# Side-chain substitutions in a minibinder against Burkholderia ParE

An aspartate, able to accept hydrogen bonds from both backbone and side chains, stands out from a helix of the Burkholderia plasmid stabilization protein ParE, the target of this 63-residue minibinder. A computational assessment of modelled structures, not an experiment, lies behind every contact and effect on binding described here.

Target sequence: MTPAPYRVVFSPEAVDQLSELEARIAARGAPVTAQRYVDAIVTFCEQLDRFPQRGVPREDLLVGLRLTHYRGSTVIAYRITEEQVAVLGIYHGGQDYAADFQSSIDD

Starting binder: GPPESPEERRFRLLNEEVERKREEVRANPTEEQRRNPPGVKSRIVREAAAEVGRRLAREAAAQ

A model of the two together, with the target as the first chain:
């Protein structure tokens, strides 16, 4: 019997960001490429169900927060709680993800 | 304790609907979903978010 994996869930904000990213890529004239790209991001996020601790911890921004990268330029912000991984944000090319969390920093 | 906040409710409803849609696709995929897999995963989460958004908007308008 294998260990139960974490349940991966998405915040409404992360879903909005995914939609915005798809639209941005599609605007370059490649709508099927955009669909494949965002599907791959969802698949990548779903794979956080196993070994989610592999991301870079950013406890300075939010308790339990971790960051990982998809293909170098896409930052996935997620939070691990007991048996759940919550994808909180999907940031592309130079977006300032830290600003979303900066007001919660413990000194 | 305090009742569920609107933000907590939106989060919960979204992910309940995502799971419902995932199970539907797993159990009874449409012909298009079998033939044209690009976008299926992202469409599930987007469609769930849109459906929950419309539900919440209807509830707010009815108050």
């Amino acid at each position: 019997m294998t260990p139960a994996p974490y349940r991966v869930v998405f915040s409404p904000e992360a879903v909005d960001q995914l939609s915005e990213l798809e639209a941005r890529i599609a605007a370059r004239g490649a709508p099927v490429t955009a669909q494949r790209y965002v599907d791959a991001i969802v698949t990548f996020c779903e794979q956080l169900d196993r070994f989610p601790q592999r991301g870079v911890p950013r406890e300075d921004l939010l308790v339990g927060l971790r960051l990982t990268h998809y293909r170098g330029s896409t930052v996935i912000a997620y939070r691990i709680t007991e048996e759940q991984v919550a994808v909180l944000g999907i940031y592309h090319g130079g977006q300032d993800y830290a600003a979303d969390f900066q007001s919660s920093i413990d000194d | 304790g305090p009742p569920e906040s609107p933000e907590e409710r939106r989060f919960r409803l979204l992910n309940e609907e995502v799971e419902r849609k995932r199970e539907e696709v797993r159990a009874n995929p449409t012909e298009e979903q079998r033939r044209n897999p690009p976008g299926v995963k992202s469409r599930i989460v987007r469609e769930a978010a849109a459906e929950v958004g419309r539900r919440l908007a209807r509830e707010a308008a009815a108050q």

The aspartate, Asp39, initially hydrogen-bonds to binder residues 39 to 42, where a loop enters helix 3. The binder's helix 1 lies against the target's Val9 to Pro12, at the end of a strand. Each mutant is compared with the working design, the best so far.

## 1. Glu7His/Gly39Leu

Glu7His in helix 1, with Gly39Leu in the loop, has a negative predicted effect. His7 gains a hydrogen bond to target Glu13, and binder Arg10 pairs with target Asp16. However, Leu39 only grazes the target, and binder residues 39 to 41 lose their backbone hydrogen bonds to target Asp39. That loss may outweigh the gains, and the starting design is retained.

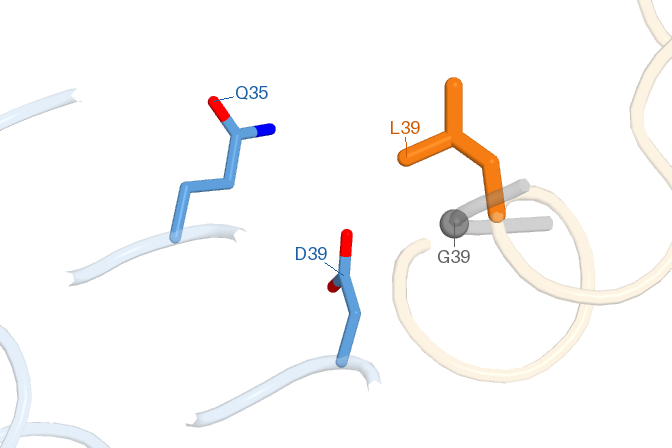
Gly39Leu near target Gln35 and Asp39, with the old binder overlaid on the new pose (old side chain gray, new orange, target blue). Throughout, dashed lines are the polar contacts of just the one model drawn; the text goes by what most predictions agree on, which may be fewer bonds.

## 2. Arg10Leu/Phe11Leu

With Arg10Leu/Phe11Leu in helix 1, the binder is predicted to bind more weakly, and the pair is dropped. Leu10 still meets target Pro12, but Leu11 reaches only Val9, whereas phenylalanine also covered Phe10 and Ser11. Binder Asn15 also loses its hydrogen bond to the target Phe10 backbone. Leucine may be a poor replacement for a broad ring here.

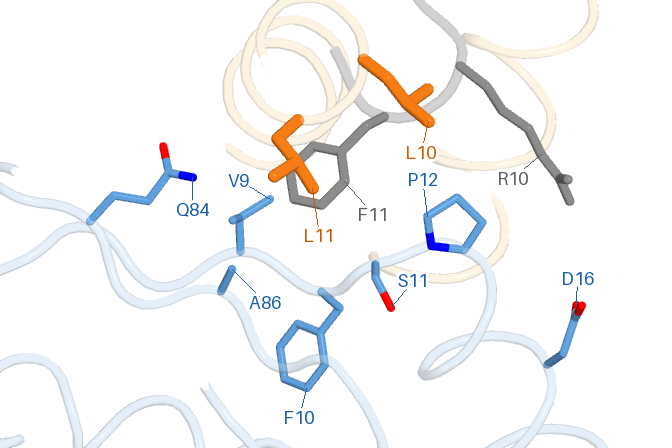
Arg10Leu/Phe11Leu beside target Val9 to Pro12.

## 3. Arg10Trp

Arg10Trp alone is expected to give a stronger binder and becomes the working design. Arginine touched only target Pro12, while tryptophan lies against Ser11 and Pro12 and hydrogen-bonds to the Phe10 backbone, as binder Asn15 ceases to do. Binder Phe11 also reaches target Ala86. The indole probably suits this spot by combining a flat surface with a hydrogen-bond donor.

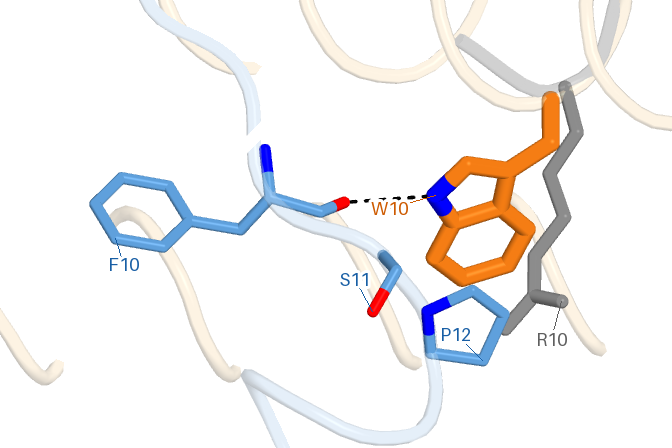
Arg10Trp at target Phe10, Ser11 and Pro12, with the old binder overlaid on the new pose.

## 4. Trp10Met/Phe11Thr

The predicted effect of Trp10Met/Phe11Thr is strongly negative, so neither substitution is kept. Met10 retains target Pro12 but cannot make the indole's hydrogen bond, and Thr11 merely brushes the strand that phenylalanine covered. Binder Leu14 and Val45 also leave target Phe10. Removing both rings seems to loosen the surrounding hydrophobic packing.

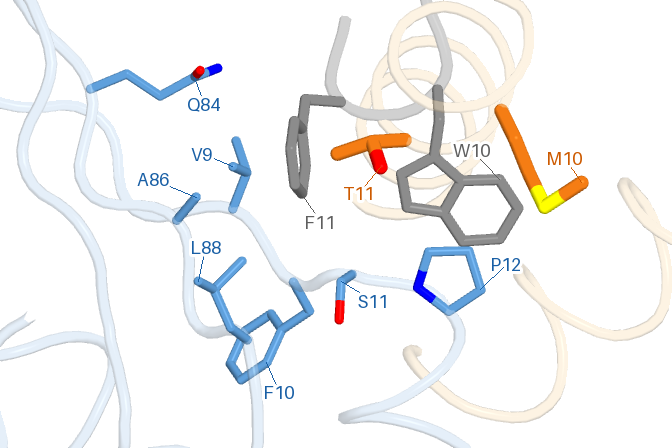
Trp10Met/Phe11Thr facing target Val9 to Pro12 and Ala86.

## 5. Phe11Met/Arg46Pro

Phe11Met with Arg46Pro, in helix 3, is predicted to bind much more weakly and is discarded. The complex cannot be modelled reliably, so its contacts are unknown. Arg46 had touched target Ser19 and paired with Glu22. Proline cannot form that salt bridge and tends to disrupt helices, although either substitution could contribute.

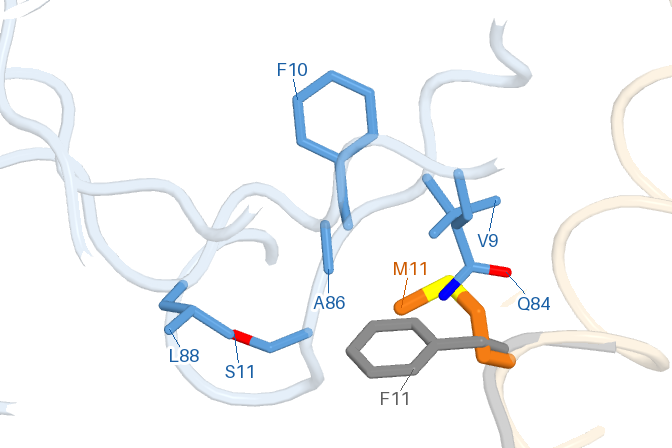
Phe11Met laid onto the earlier pose, near target Val9, Phe10 and Ala86.

## 6. Phe11Met

On its own, Phe11Met is expected to make a far weaker binder, and phenylalanine stays. Methionine touches the same target residues, Val9, Phe10, Ser11 and Ala86, but binder Trp10 loses its hydrogen bond to the target backbone. A rigid ring may fill this surface and support the neighboring indole better than a flexible chain does.

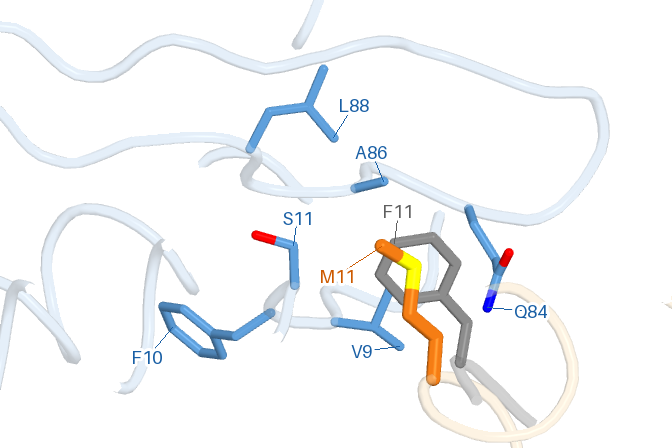
Phe11Met against target Val9, Phe10, Ser11 and Ala86.

## 7. Pro38Ala

The loop substitution Pro38Ala has a positive predicted effect and is carried forward. Proline rested against target Arg36, whereas alanine makes only glancing contact with Val32, Gln35, Arg36 and Asp39. The contacts do not explain the gain, though a less constrained loop might settle more easily.

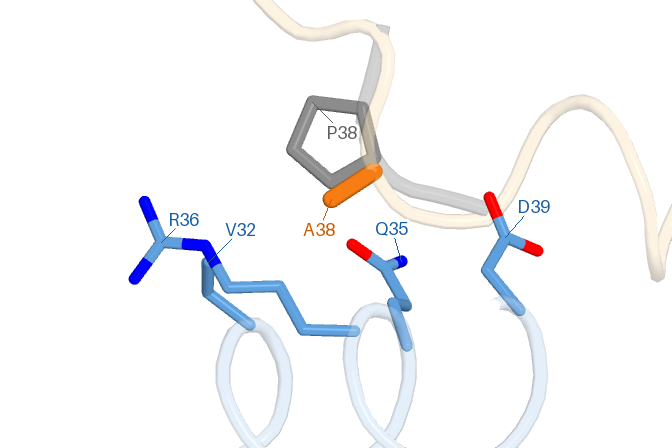
Pro38Ala near target Val32, Gln35, Arg36 and Asp39.

## 8. Arg22Asn

Predicted binding is much weaker with Arg22Asn in helix 1, which is not adopted. Arginine formed a salt bridge with target Glu46, and the short, neutral asparagine finds no lasting partner. Binder Lys41 also loses its salt bridge to Glu46 and its backbone hydrogen bond to target Asp39. Charge pairing at Glu46 appears to steady this end of the interface.

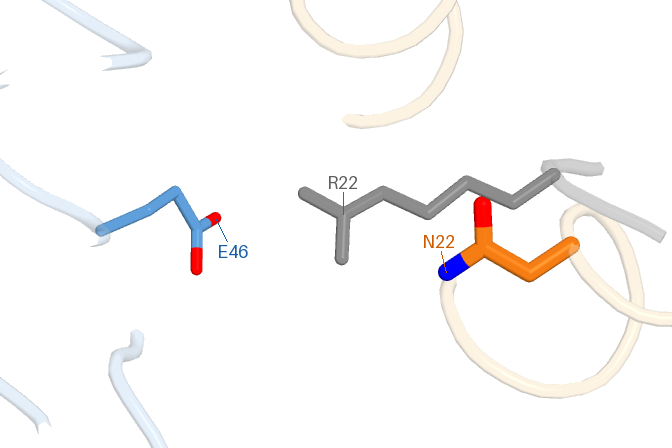
Arg22Asn opposite target Glu46.

## 9. Phe11Tyr/Arg46Phe

The Phe11Tyr/Arg46Phe mutant is predicted to bind more tightly and becomes the working design. Tyr11 preserves the contacts of phenylalanine. Phe46 gives up the salt bridge to target Glu22 but settles among Val15, Leu18, Ser19 and Val38, while binder Arg43 takes over Glu22. Covering this largely hydrophobic patch while keeping the acid paired is a plausible explanation, though neither substitution is tested alone.

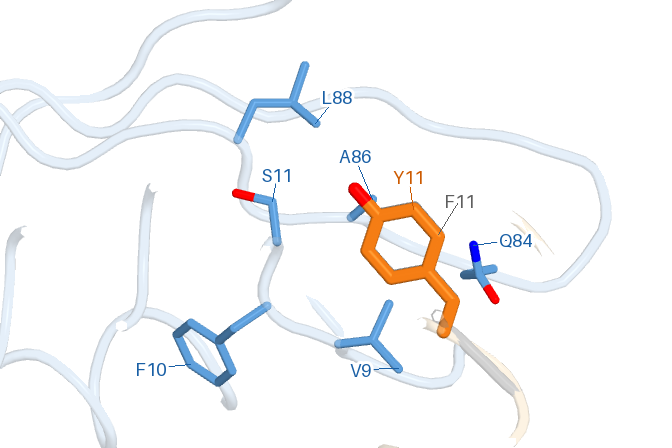
Phe11Tyr beside target Val9, Phe10, Ser11, Gln84 and Ala86.

## 10. Ala38Phe/Gly39Lys

For the loop pair Ala38Phe/Gly39Lys, the predicted effect is positive, and both enter the working design. Phe38 adds target Val32 to the Arg36 contact that alanine now makes. Lys39 lies along target Gln35, where glycine had only skimmed Asp39. The larger side chains probably extend the buried surface along this target helix.

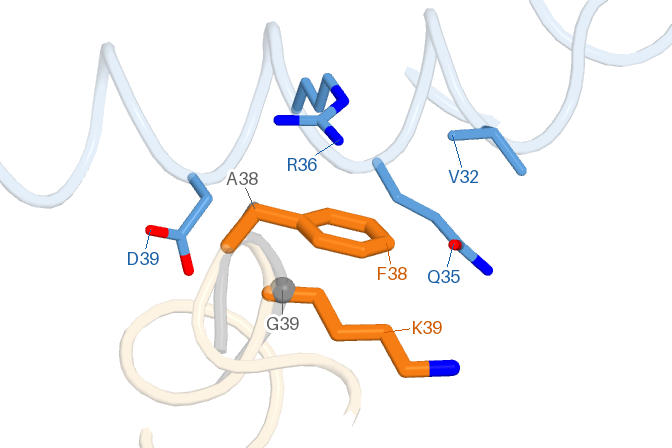
Ala38Phe/Gly39Lys along target Val32, Gln35, Arg36 and Asp39.

## 11. Asn15Glu/Lys41Ile

Asn15Glu in helix 1 and Lys41Ile in helix 3 together give what is expected to be a much weaker binder, and both are rejected. No dependable binding geometry emerges. Asn15 had touched target Arg7 and Val9, and Lys41 had engaged Asp39, Thr43 and Glu46. Losing the Glu46 salt bridge is one possible cause, and placing a charge against Val9 is another.

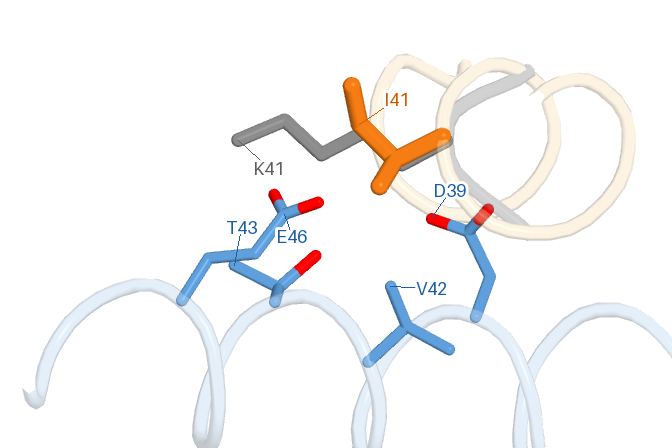
Lys41Ile laid onto the earlier pose, near target Asp39, Thr43 and Glu46.

## 12. Tyr11Arg/Asn15Asp

Tyr11Arg/Asn15Asp has a large negative predicted effect and is set aside. The binder's placement is too uncertain to assign contacts. Both original residues lay against target Val9, so the pair may force charges onto a hydrophobic surface while also removing the ring at position 11.

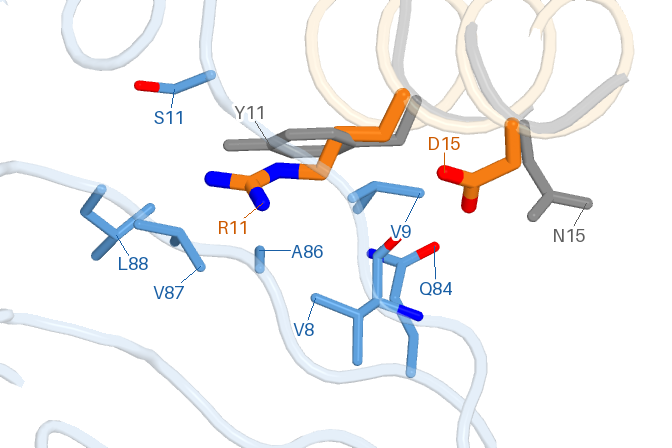
Tyr11Arg/Asn15Asp laid onto the earlier pose, near target Val9, Ser11 and Ala86.

## 13. Tyr11Phe/Arg43Ile

Combining Tyr11Phe with Arg43Ile, in helix 3, yields a mutant predicted to bind more weakly, leaving the working design unchanged. Phe11 keeps tyrosine's contacts and adds target Gln84. Ile43 loses the salt bridge to target Glu22 and makes no persistent contact instead. The lost charge pair is the likelier cause, but the missing hydroxyl could also matter.

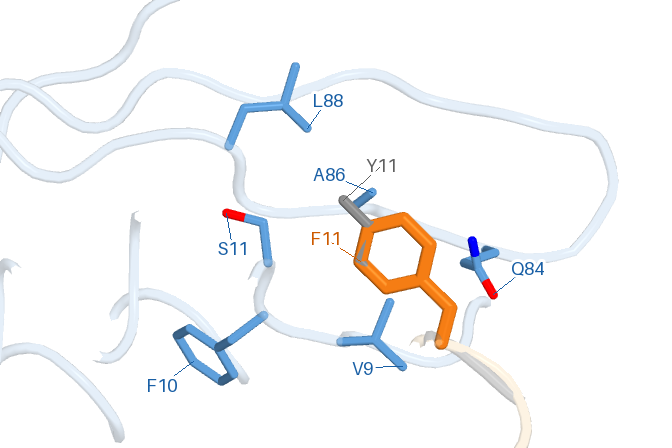
Tyr11Phe against target Val9, Phe10, Ser11, Gln84 and Ala86.

## 14. Ser42Asn

Ser42Asn, near the start of helix 3, is expected to produce a far weaker binder, so serine remains. The model offers no trustworthy arrangement of the complex. Serine sat against target Val38 and hydrogen-bonded to Asp39 through both backbone and hydroxyl. Asparagine is also polar, but is probably too bulky for this close approach.

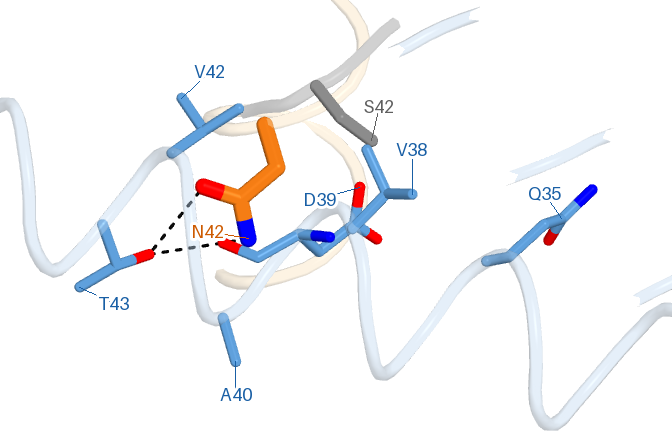
Ser42Asn near target Val38, Asp39 and Val42.

## 15. Phe46Trp

With Phe46Trp, the predicted effect is strongly negative, and phenylalanine is retained. Tryptophan keeps target Leu18 and Val38 and reaches Glu22, but loses Val15 and Ser19. Binder Asn15 and Ser42 also slip from target Val9 and Val38, respectively. The patch seems to fit a single ring better than the larger indole.

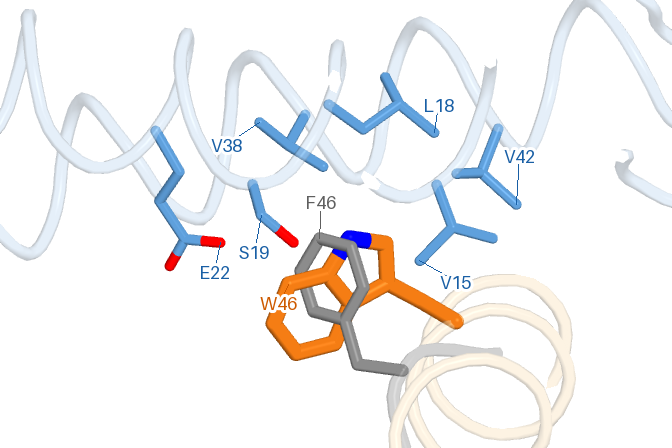
Phe46Trp among target Val15, Leu18, Ser19, Glu22 and Val38.

## 16. Trp10Met/Arg43Tyr

Trp10Met/Arg43Tyr is predicted to bind far more weakly and is not kept. Met10 holds only target Pro12, losing Ser11 and the backbone hydrogen bond, while Tyr43 abandons target Glu22. The binder shifts, with Tyr11 and Leu14 leaving target Phe10 and Val40 losing its hydrogen bond to target Asp39. Weakening both helices' attachments may explain the movement.

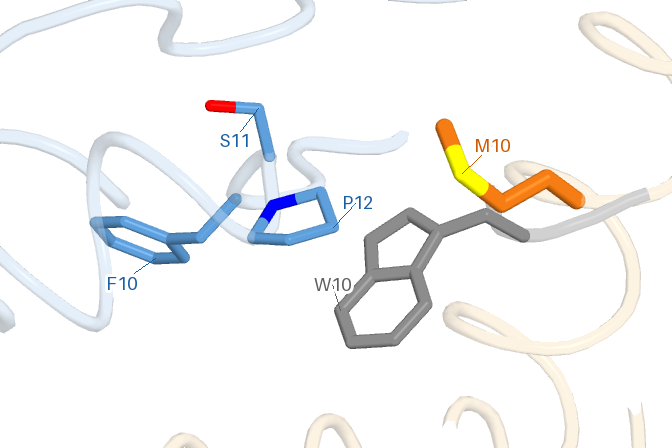
Trp10Met beside target Phe10, Ser11 and Pro12.

## 17. Tyr11Thr

A much weaker binder is expected from Tyr11Thr, which is discarded. Threonine touches target Val9 but no longer Phe10, Ser11 or Ala86. Binder Trp10 loses its hydrogen bond to the target backbone, and binder Ala49 leaves target Val15. As with methionine, the result suggests that a ring here supports contacts beyond its own.

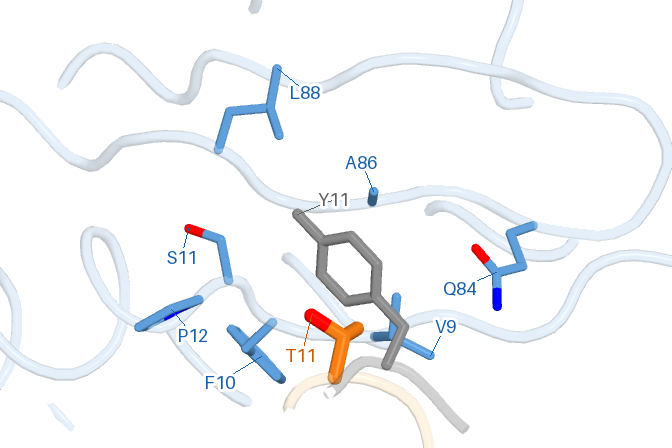
Tyr11Thr facing target Val9, Phe10, Ser11 and Ala86.

## 18. Tyr11Phe/Lys39Gly

Restoring two starting residues, Tyr11Phe/Lys39Gly, has a negative predicted effect, and the working design stands. Phe11 again preserves the ring's contacts. Gly39 trades the target Gln35 contact for a backbone hydrogen bond to Asp39, and binder Phe38 loses target Val32. Reduced loop packing may be responsible, despite a new salt bridge between binder Glu7 and target Arg79.

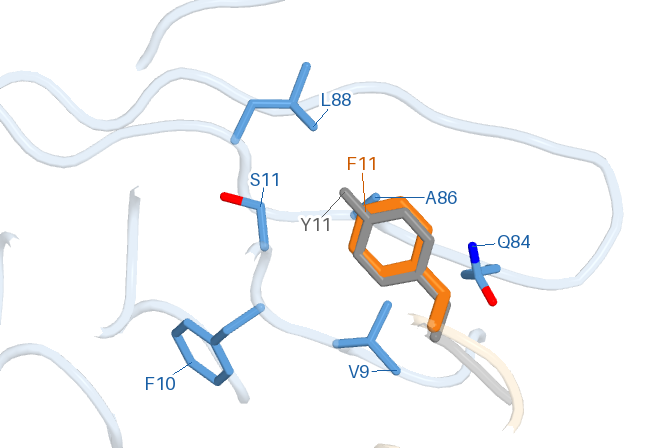
Tyr11Phe near target Val9, Phe10, Gln84 and Ala86.

## 19. Tyr11Phe/Ala49Leu

Tyr11Phe with Ala49Leu, in helix 3, is predicted to bind much more weakly and is dropped. The model cannot place this binder with confidence. Since Phe11 fits in other complexes, suspicion falls on Leu49, which may be too large for the space alanine occupied against target Val15.

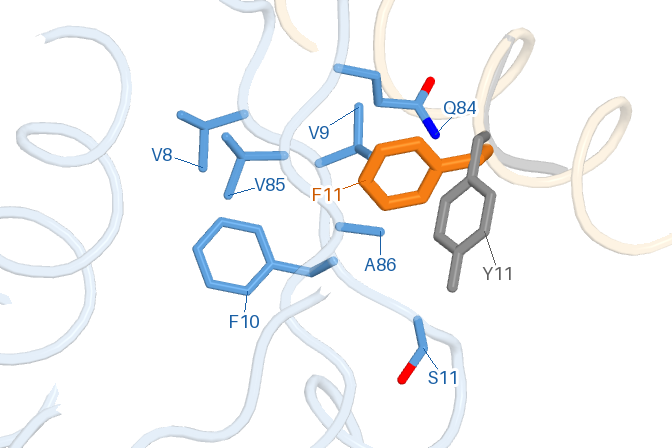
Tyr11Phe laid onto the earlier pose, beside target Val9, Phe10 and Ala86.

## The final design

The best design overall is mutant 10, which differs from the start by Arg10Trp/Phe11Tyr/Pro38Phe/Gly39Lys/Arg46Phe. It is predicted to bind much more tightly than the starting binder, through a confidently modelled interface.

Final binder: GPPESPEERWYRLLNEEVERKREEVRANPTEEQRRNPFKVKSRIVFEAAAEVGRRLAREAAAQ

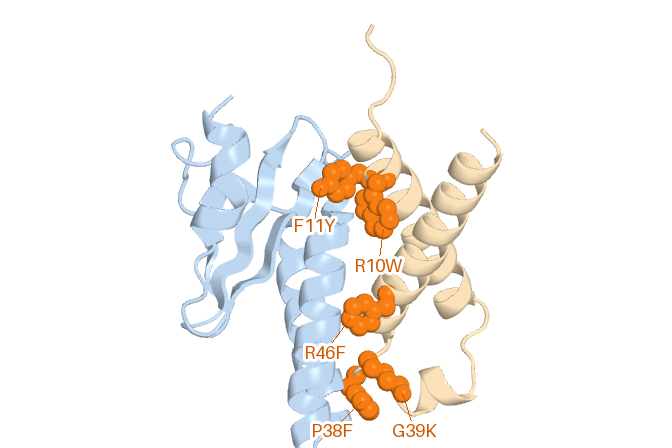
The final complex, with the target pale blue, the binder pale orange and side chains that differ from the start as orange spheres.

## What ParE wants from a binder

The predictions favor aromatic residues in three regions. Against the target's Val9 to Pro12 and Ala86, they favor tryptophan at binder position 10, bonded to the backbone, and tyrosine or phenylalanine at 11, rather than a flexible or small side chain. The target's Val15, Leu18 and Val38 patch suits phenylalanine at 46, but not tryptophan. In the binder loop, Phe38 and Lys39 are favored as a pair along target Val32, Gln35 and Arg36.

The modelled polar contacts call for basic side chains: binder Arg22 and Lys41 for target Glu46, and binder Arg43 for target Glu22. Target Asp39 is served by the backbone at the start of helix 3 and by a small serine at 42. The predictions argue against disturbing these bonds and, less certainly because the substitutions came in pairs, against acids at binder position 15, proline at 46 and added bulk at 49.